# Reading a nanobody's interface with ApaG

The starting design is a nanobody (VHH) modelled with its CDR2 and CDR3 loops against the β-strands and neighbouring loops of its target, the protein ApaG.

Target sequence: MINSPRVCIQVQSVYIEAQSSPDDERYVFAYTVTIRNLGRAPVQLLGRYWLITNGHGRETEVQGEGVVGVQPRIAPGEEYQYTSGAVIETPLGTMQGHYEMIDENGDAFTIDIPVFRLAVPTLIH

Starting nanobody: QLQLVESGGGLVQAGGSMRLSCAASRNTGLAEVGWHRQAPGKQRELVAKILFGLPSYADSVKGRFTISRDNTKNTVYLQMNSLKVEDTAVYYCAARDLLTDDLYWGQGTQVTVSS

Modelled complex:
Amino acid sequence: MINSPRVCIQVQSVYIEAQSSPDDERYVFAYTVTIRNLGRAPVQLLGRYWLITNGHGRETEVQGEGVVGVQPRIAPGEEYQYTSGAVIETPLGTMQGHYEMIDENGDAFTIDIPVFRLAVPTLIH
Amino acid sequence: QLQLVESGGGLVQAGGSMRLSCAASRNTGLAEVGWHRQAPGKQRELVAKILFGLPSYADSVKGRFTISRDNTKNTVYLQMNSLKVEDTAVYYCAARDLLTDDLYWGQGTQVTVSS
């Protein structure tokens, strides 16, 4: 198996008050992912997997093709950035997962997405 | 499932105005709602969208088109002013699911701008 380990993931999240309803236990977050190709050959994102954990420990899985309707091809030294959403039942939770990718030879590999927090900004924990 | 139905298209003279409507089967759980268009022989292009409540526009329509949303009617509007012949296209409503990122399309409504 050919390994293409030089892809870097950064994520930033923000609470979306306007689409949230705490009285209904509905907390909406937008997250922006930056995917950087630090390697010497192009890669392509084919799919995603997310594990979303709320403040009670309840886990929800999301799996699908692409991100935001596309399977971006990322040239060496370039990046791809997108924004999507998540909904949890508590004001605090986490997200983590991985992307399913192919390298220049068409060989599959995965890139882990490091865990990040979803948090309403007025909370102290 | 999400259902999207466009209405309001038709024939209009250049310089005129028209409002398109898109009725959605729900207005919750959507990250993005918007309008795309496809002129004959061209690729479909984004016209306007509301992403997490923030509107944005293609450069070709800024200042002339306004996207808006009425959550009580589950409806997204595109107000088109100062229409030009090059605005002639089929206009499609689109929405993206908040959780799955699935993209849903309406059937389209024809807008024809005559000189």

Every structure and binding outcome here is computed rather than measured. Numbering runs sequentially along each chain, without an antibody scheme.

In CDR2, binder F52 rests on target I16, A30, T83 and S84. In CDR3, binder L98 and L99 cover a largely nonpolar patch of target V28, G85, A86 and V87. Binder R96 and D101 both lean on target V68, and D101 also hydrogen-bonds to target S84.

Each round makes replacements in the parent, the best nanobody so far.

## Round 1: R96→D + L98→R + D101→N

In the parent, R96 and D101 meet target V68, D101 bonds to target S84, and L98 touches target V28, G85 and V87. The predicted outcome is a loss of binding, so the parent stays.

The variant cannot be placed reliably on ApaG. Reversing one charge, removing another and bringing a third to a nonpolar patch may each contribute.

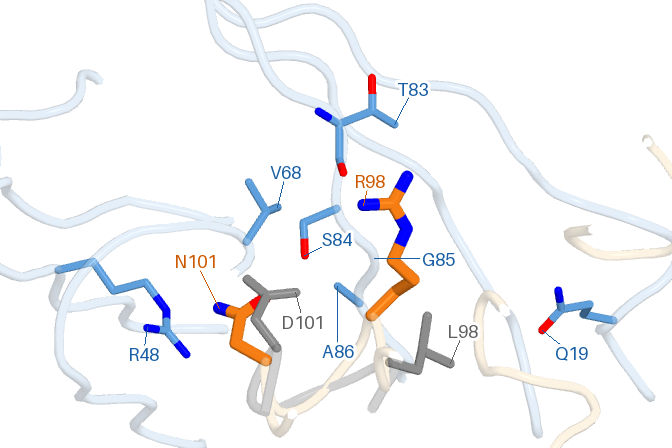
L98→R + D101→N on the parent's pose near target V68, S84 and G85, with old side chains gray, new ones orange and target residues blue. In every panel, a dashed line is a polar contact in that particular model; some don't hold up in repeat predictions, and the text doesn't count them.

## Round 2: L98→I + D101→A

The same leucine and aspartate change, while R96 remains beside target V68. Modelled binding deteriorates, and the parent is kept.

No dependable pose emerges. Alanine cannot supply the side-chain hydrogen bond to target S84, and isoleucine, which branches nearer the backbone than leucine, may fit less well.

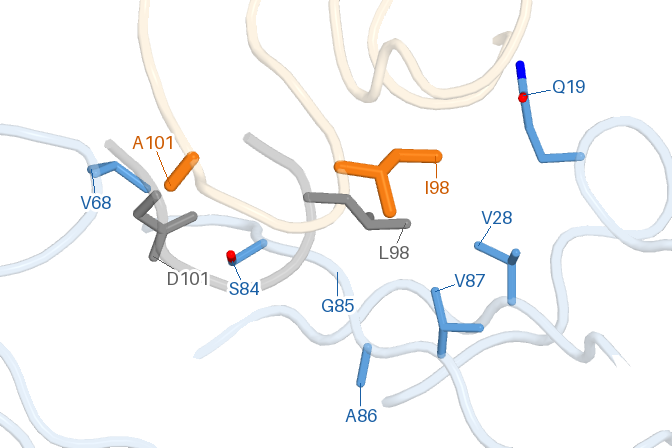
L98→I + D101→A beside target V28, V68, S84 and V87.

## Round 3: L99→I + D101→L

Binder L99 lies against target A86 and V87, and D101 against target V68 and S84. Predicted affinity goes down, so neither replacement is kept.

The variant's position is uncertain. As in round 2, position 101 loses its hydrogen-bond acceptor, although the altered shape at 99 could also matter.

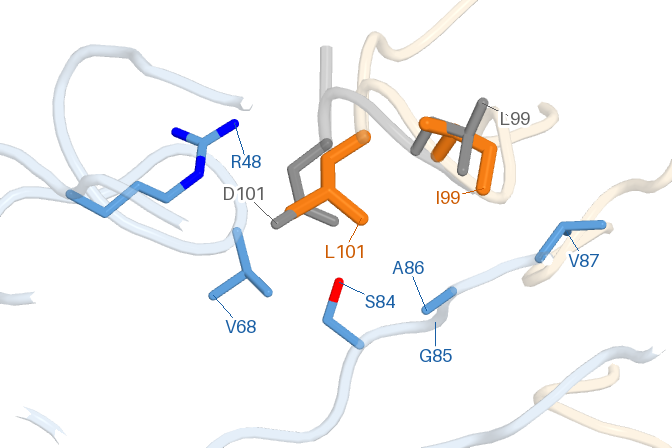
L99→I + D101→L beside target V68, S84, A86 and V87.

## Round 4: F52→P + R96→L + L99→W

Binder F52 covers the patch around target A30, R96 meets target V68, and L99 touches target A86 and V87. Computed affinity is diminished, and the parent stands.

The model settles on no clear complex. Proline removes the aromatic ring and constrains the backbone, leucine removes a charge, and tryptophan adds bulk; any of these could be responsible.

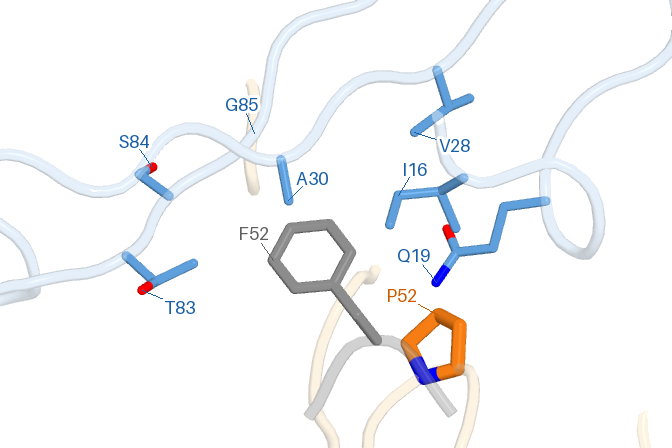
F52→P on the parent's pose, near target I16, A30 and T83.

## Round 5: L51→V + G53→T

These binder residues flank F52, and neither touches ApaG consistently. The predicted outcome is a gain in binding, and this variant becomes the parent.

Binder V51 only grazes target T83, and T53 makes no lasting contact. The pose shifts, however: binder L98 leaves target V28 for A30 and S84, and its backbone hydrogen-bonds to that of target G85. Both new residues are β-branched and may restrict CDR2 to a helpful shape, but their own contacts do not explain the gain.

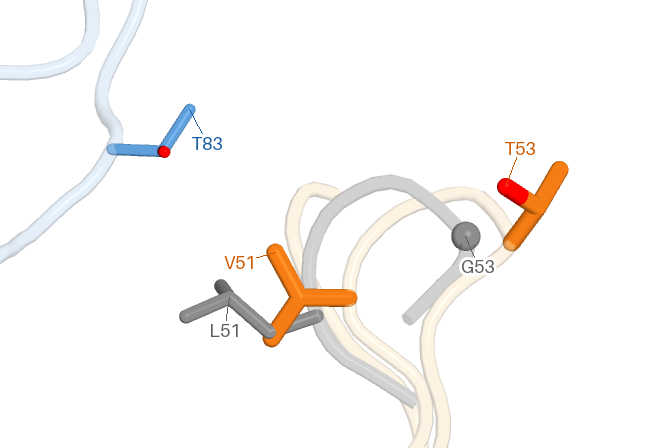
L51→V + G53→T near target T83, with the old binder laid onto the new pose.

## Round 6: L30→F + L98→E

Binder L30 has no regular partner, whereas L98 now sits on target A30, S84 and G85. Modelled binding deteriorates sharply, and the parent stays.

There is no trustworthy pose to inspect. Burying glutamate's charge without a compensating partner is a likely cost, though the larger ring at binder position 30 may contribute.

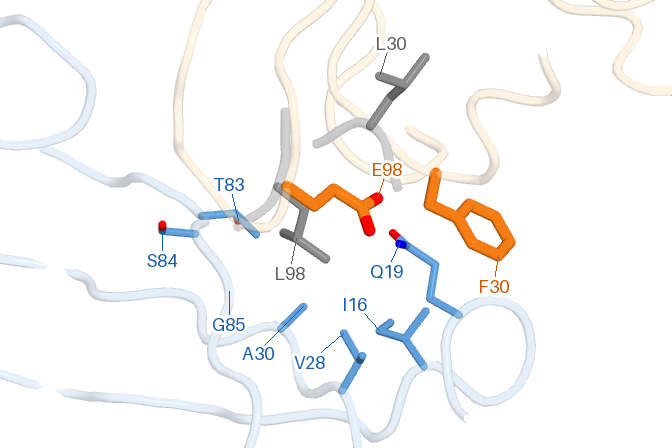
L30→F + L98→E on the parent's pose, near target Q19, A30 and G85.

## Round 7: F52→I + R96→A

Binder F52 contacts target I16, A30 and T83, while R96 touches target V68 and hydrogen-bonds to the backbone of target T83. Predicted affinity goes down steeply, and both replacements are dropped.

The binding geometry is unresolved. Alanine lacks arginine's reach and side-chain hydrogen-bond donors, and isoleucine may cover the phenylalanine's patch poorly.

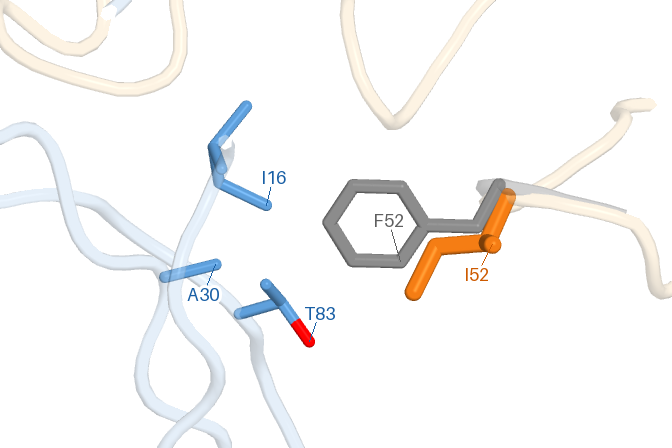
F52→I on the parent's pose, near target I16, A30 and T83.

## Round 8: G29→D + S56→N + D101→E

Binder G29 brushes target Q19, S56 has no stable contact, and D101 meets target V68 and S84. Computed affinity improves over the parent, and all three replacements carry forward.

In a shifted pose, binder E101 keeps the aspartate's contacts and adds a salt bridge to target R48 and a hydrogen bond to the backbone of target V68. Binder D29 pairs with target R26, and the backbone of binder L30 bonds to target Q19. Binder N56 stays unengaged, and L98 loses the contacts gained in round 5. Glutamate's extra reach and the new charge pairs plausibly help, but their shares cannot be separated.

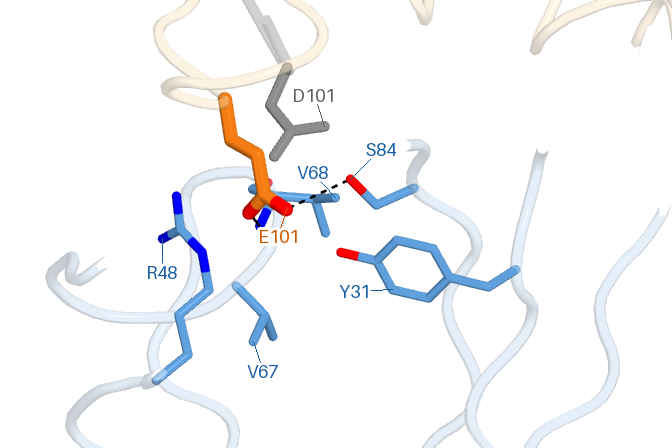
D101→E beside target R48, V68 and S84.

## Round 9: F52→W + R96→F

Binder F52 now spans target I16, A30 and T83 through G85, while R96 lies against target V68 and hydrogen-bonds to its backbone. The predicted outcome is a large loss of binding, leaving the parent in place.

No convincing pose appears. Tryptophan may be too bulky, and phenylalanine cannot reproduce arginine's hydrogen bond.

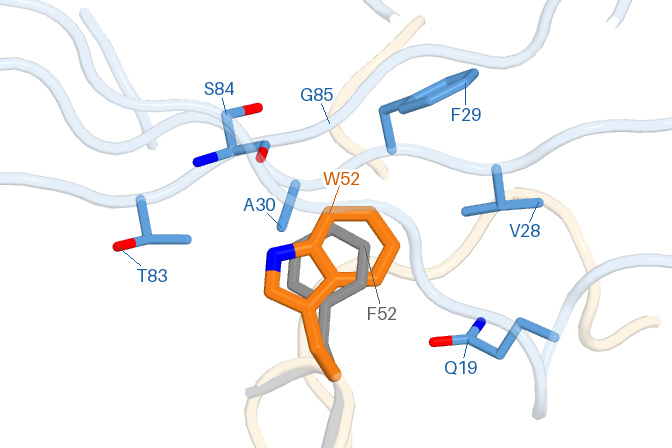
F52→W on the parent's pose, near target A30, T83 and G85.

## Round 10: F52→L + R96→Y

Again the replacements involve the ring over target A30 and the arginine at target V68. Modelled binding deteriorates greatly, and the parent is kept.

The nanobody shifts, leaving L52 on target A30 alone and Y96 skimming target V68 and G69. Binder L98 regains target S84, but the salt bridge to target R26 and the hydrogen bonds to target Q19 and A18 disappear. Thinner packing and lost polar links, including arginine's, probably account for the decline.

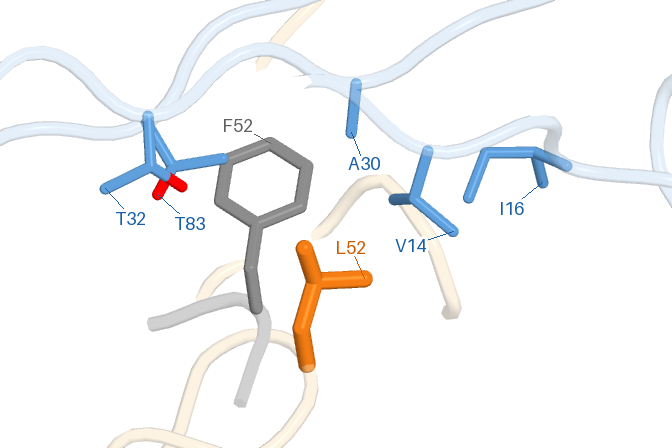
F52→L near target I16, A30 and T83, with the old binder laid onto the new pose.

## Round 11: D29→G + F52→L

Binder D29 forms the salt bridge to target R26, and F52 covers its broad patch around target A30. Predicted affinity goes up, making this variant the parent.

As the pose shifts, binder L52 settles on target A30 and T83, and G29 brushes target Q19. Binder T28 gains a hydrogen bond to target Q19, A31 reaches target T83, and L98 returns to target A30. Binder L30 and N71 lose their hydrogen bonds to ApaG, and V51 eases away from target T83.

Leucine can therefore serve at 52, and the salt bridge to target R26 appears dispensable. This points to R96→Y as the trouble in round 10, although the two variants also differ at position 29.

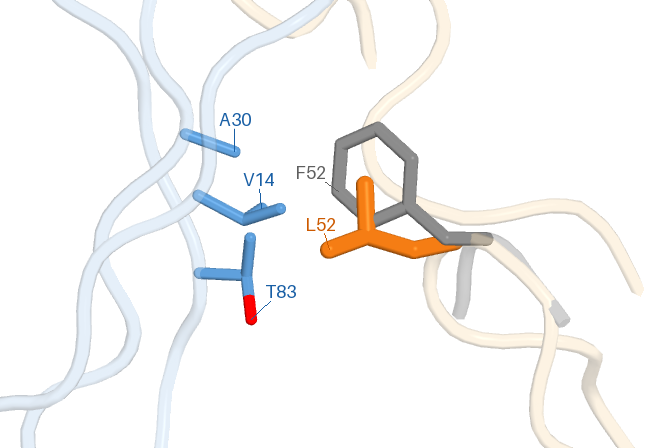
F52→L near target V14, A30 and T83, with the old binder laid onto the new pose.

## Round 12: L98→I + L99→V

Binder L98 rests on target A30, S84 and G85, with a main-chain hydrogen bond to G85, and L99 covers target G85 through V87. Computed affinity is greatly diminished, and the parent stands.

The variant has no well-defined placement. Both side chains remain nonpolar, so shape probably matters: β-branching may crowd the close approach of the backbones, and valine has less reach.

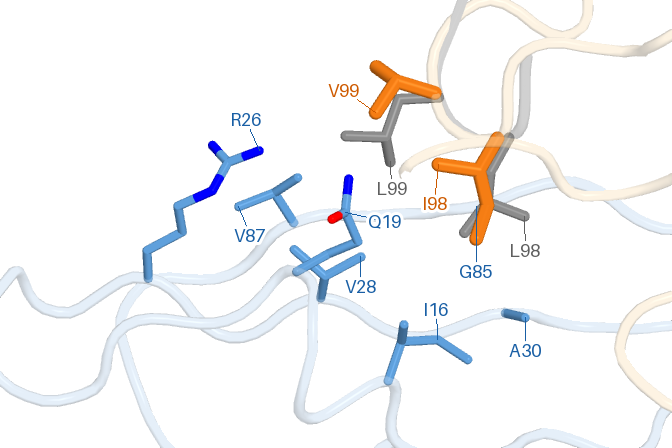
L98→I + L99→V on the parent's pose, near target A30, G85 and V87.

## Round 13: T28→Y + L98→Y + L99→Y

Binder T28 hydrogen-bonds to target Q19, and the leucines lie along target S84 through V87. The predicted outcome is a large loss of binding, and nothing carries forward.

The complex is too uncertain to yield contacts. Tyrosine's rigid, polar-tipped ring may be too large at any of these sites.

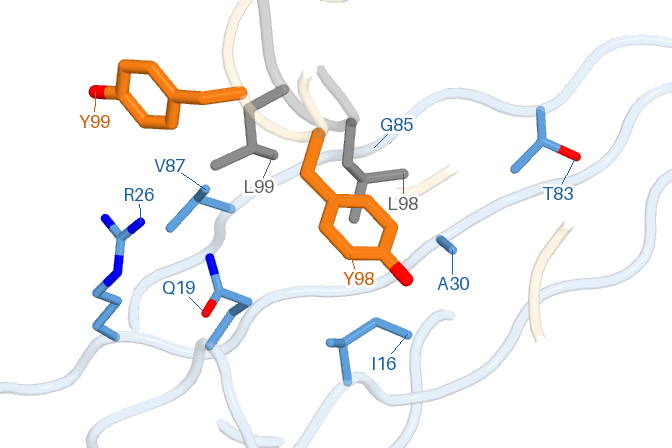
L98→Y + L99→Y on the parent's pose, near target A30, G85 and V87.

## Round 14: T28→V + V51→Q

Binder T28 bonds to target Q19, while V51 lightly touches target T83. Modelled binding deteriorates sharply, and the parent stays.

No reliable arrangement is found. Valine resembles threonine in shape but lacks its hydroxyl, suggesting a lost hydrogen bond. Glutamine at 51 could equally disturb CDR2.

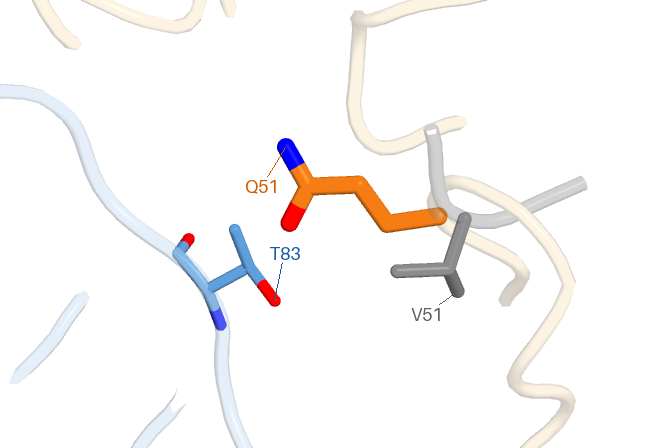
V51→Q beside target T83.

## Round 15: T28→I + L98→Y

These replacements affect the threonine at target Q19 and the leucine over target A30, S84 and G85. Predicted affinity goes far down, so the parent is retained.

The pose is again doubtful. The missing hydroxyl at 28, the bulk at 98, or both may be responsible.

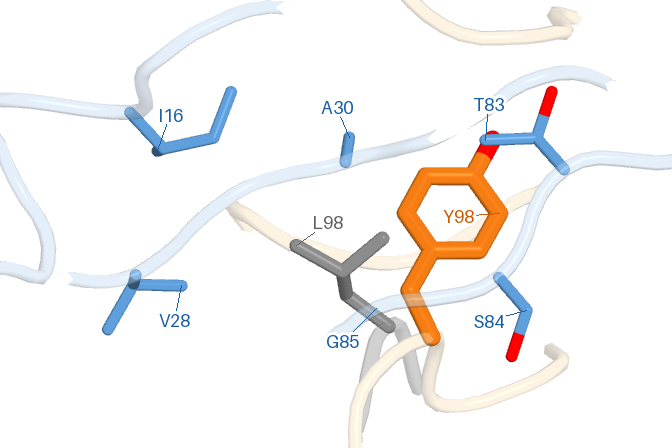
L98→Y beside target A30, S84 and G85.

## Round 16: L98→H + L99→H

Together the binder's leucines cover target A30 and S84 through V87. Computed affinity is much diminished, and the parent remains.

The model cannot seat this variant with any certainty. Flat, polar histidines are probably poor substitutes on this largely nonpolar surface.

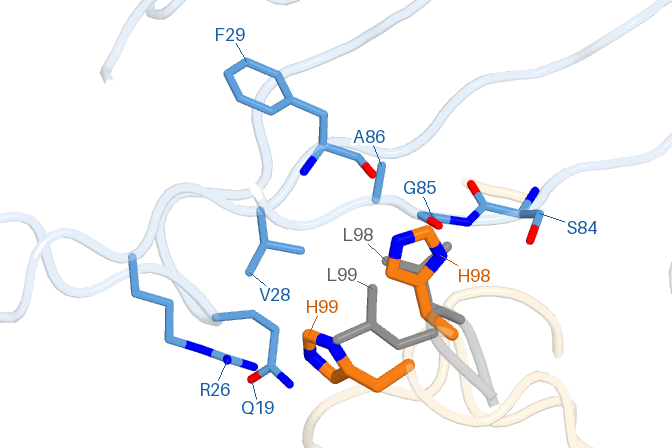
L98→H + L99→H on the parent's pose, near target S84, G85 and A86.

## The final design and what ApaG wants

The best design is the round 11 variant, predicted to bind far better than the start. It carries L51→V + F52→L + G53→T + S56→N + D101→E, with position 29 back to glycine, and its interface is modelled with confidence.

Final nanobody: QLQLVESGGGLVQAGGSMRLSCAASRNTGLAEVGWHRQAPGKQRELVAKIVLTLPNYADSVKGRFTISRDNTKNTVYLQMNSLKVEDTAVYYCAARDLLTEDLYWGQGTQVTVSS

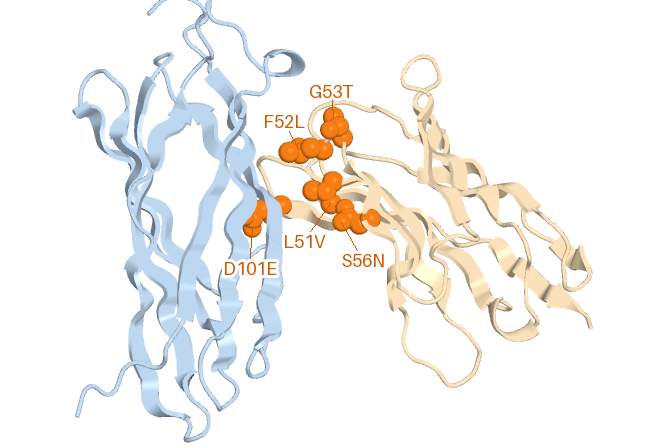
The final complex, with ApaG pale blue, the nanobody pale orange and side chains that differ from the start as orange spheres.

The predictions favor leucines at binder positions 98 and 99, lying along target S84 through V87 with a backbone hydrogen bond from 98 to target G85. Every variant with a charged, aromatic or β-branched residue there fares worse.

Around target V68, they favor long side chains that both pack and hydrogen-bond: arginine at binder position 96 and glutamate at 101. Both bond to the backbone of target V68, and the glutamate also bonds to target S84, though its salt bridge to target R48 is absent from the final model.

In CDR2, they favor leucine or phenylalanine at 52 over target A30 and T83, flanked by valine and threonine. In CDR1, the preferred design places a threonine at 28 to hydrogen-bond with target Q19, and a small alanine at 31 against target T83.

Because replacements always come in groups, each preference is an inference. Taken together, the predictions argue against altering the CDR3 leucines, removing the arginine at 96, the acid at 101 or the hydroxyl at 28, and placing proline, isoleucine or tryptophan at 52.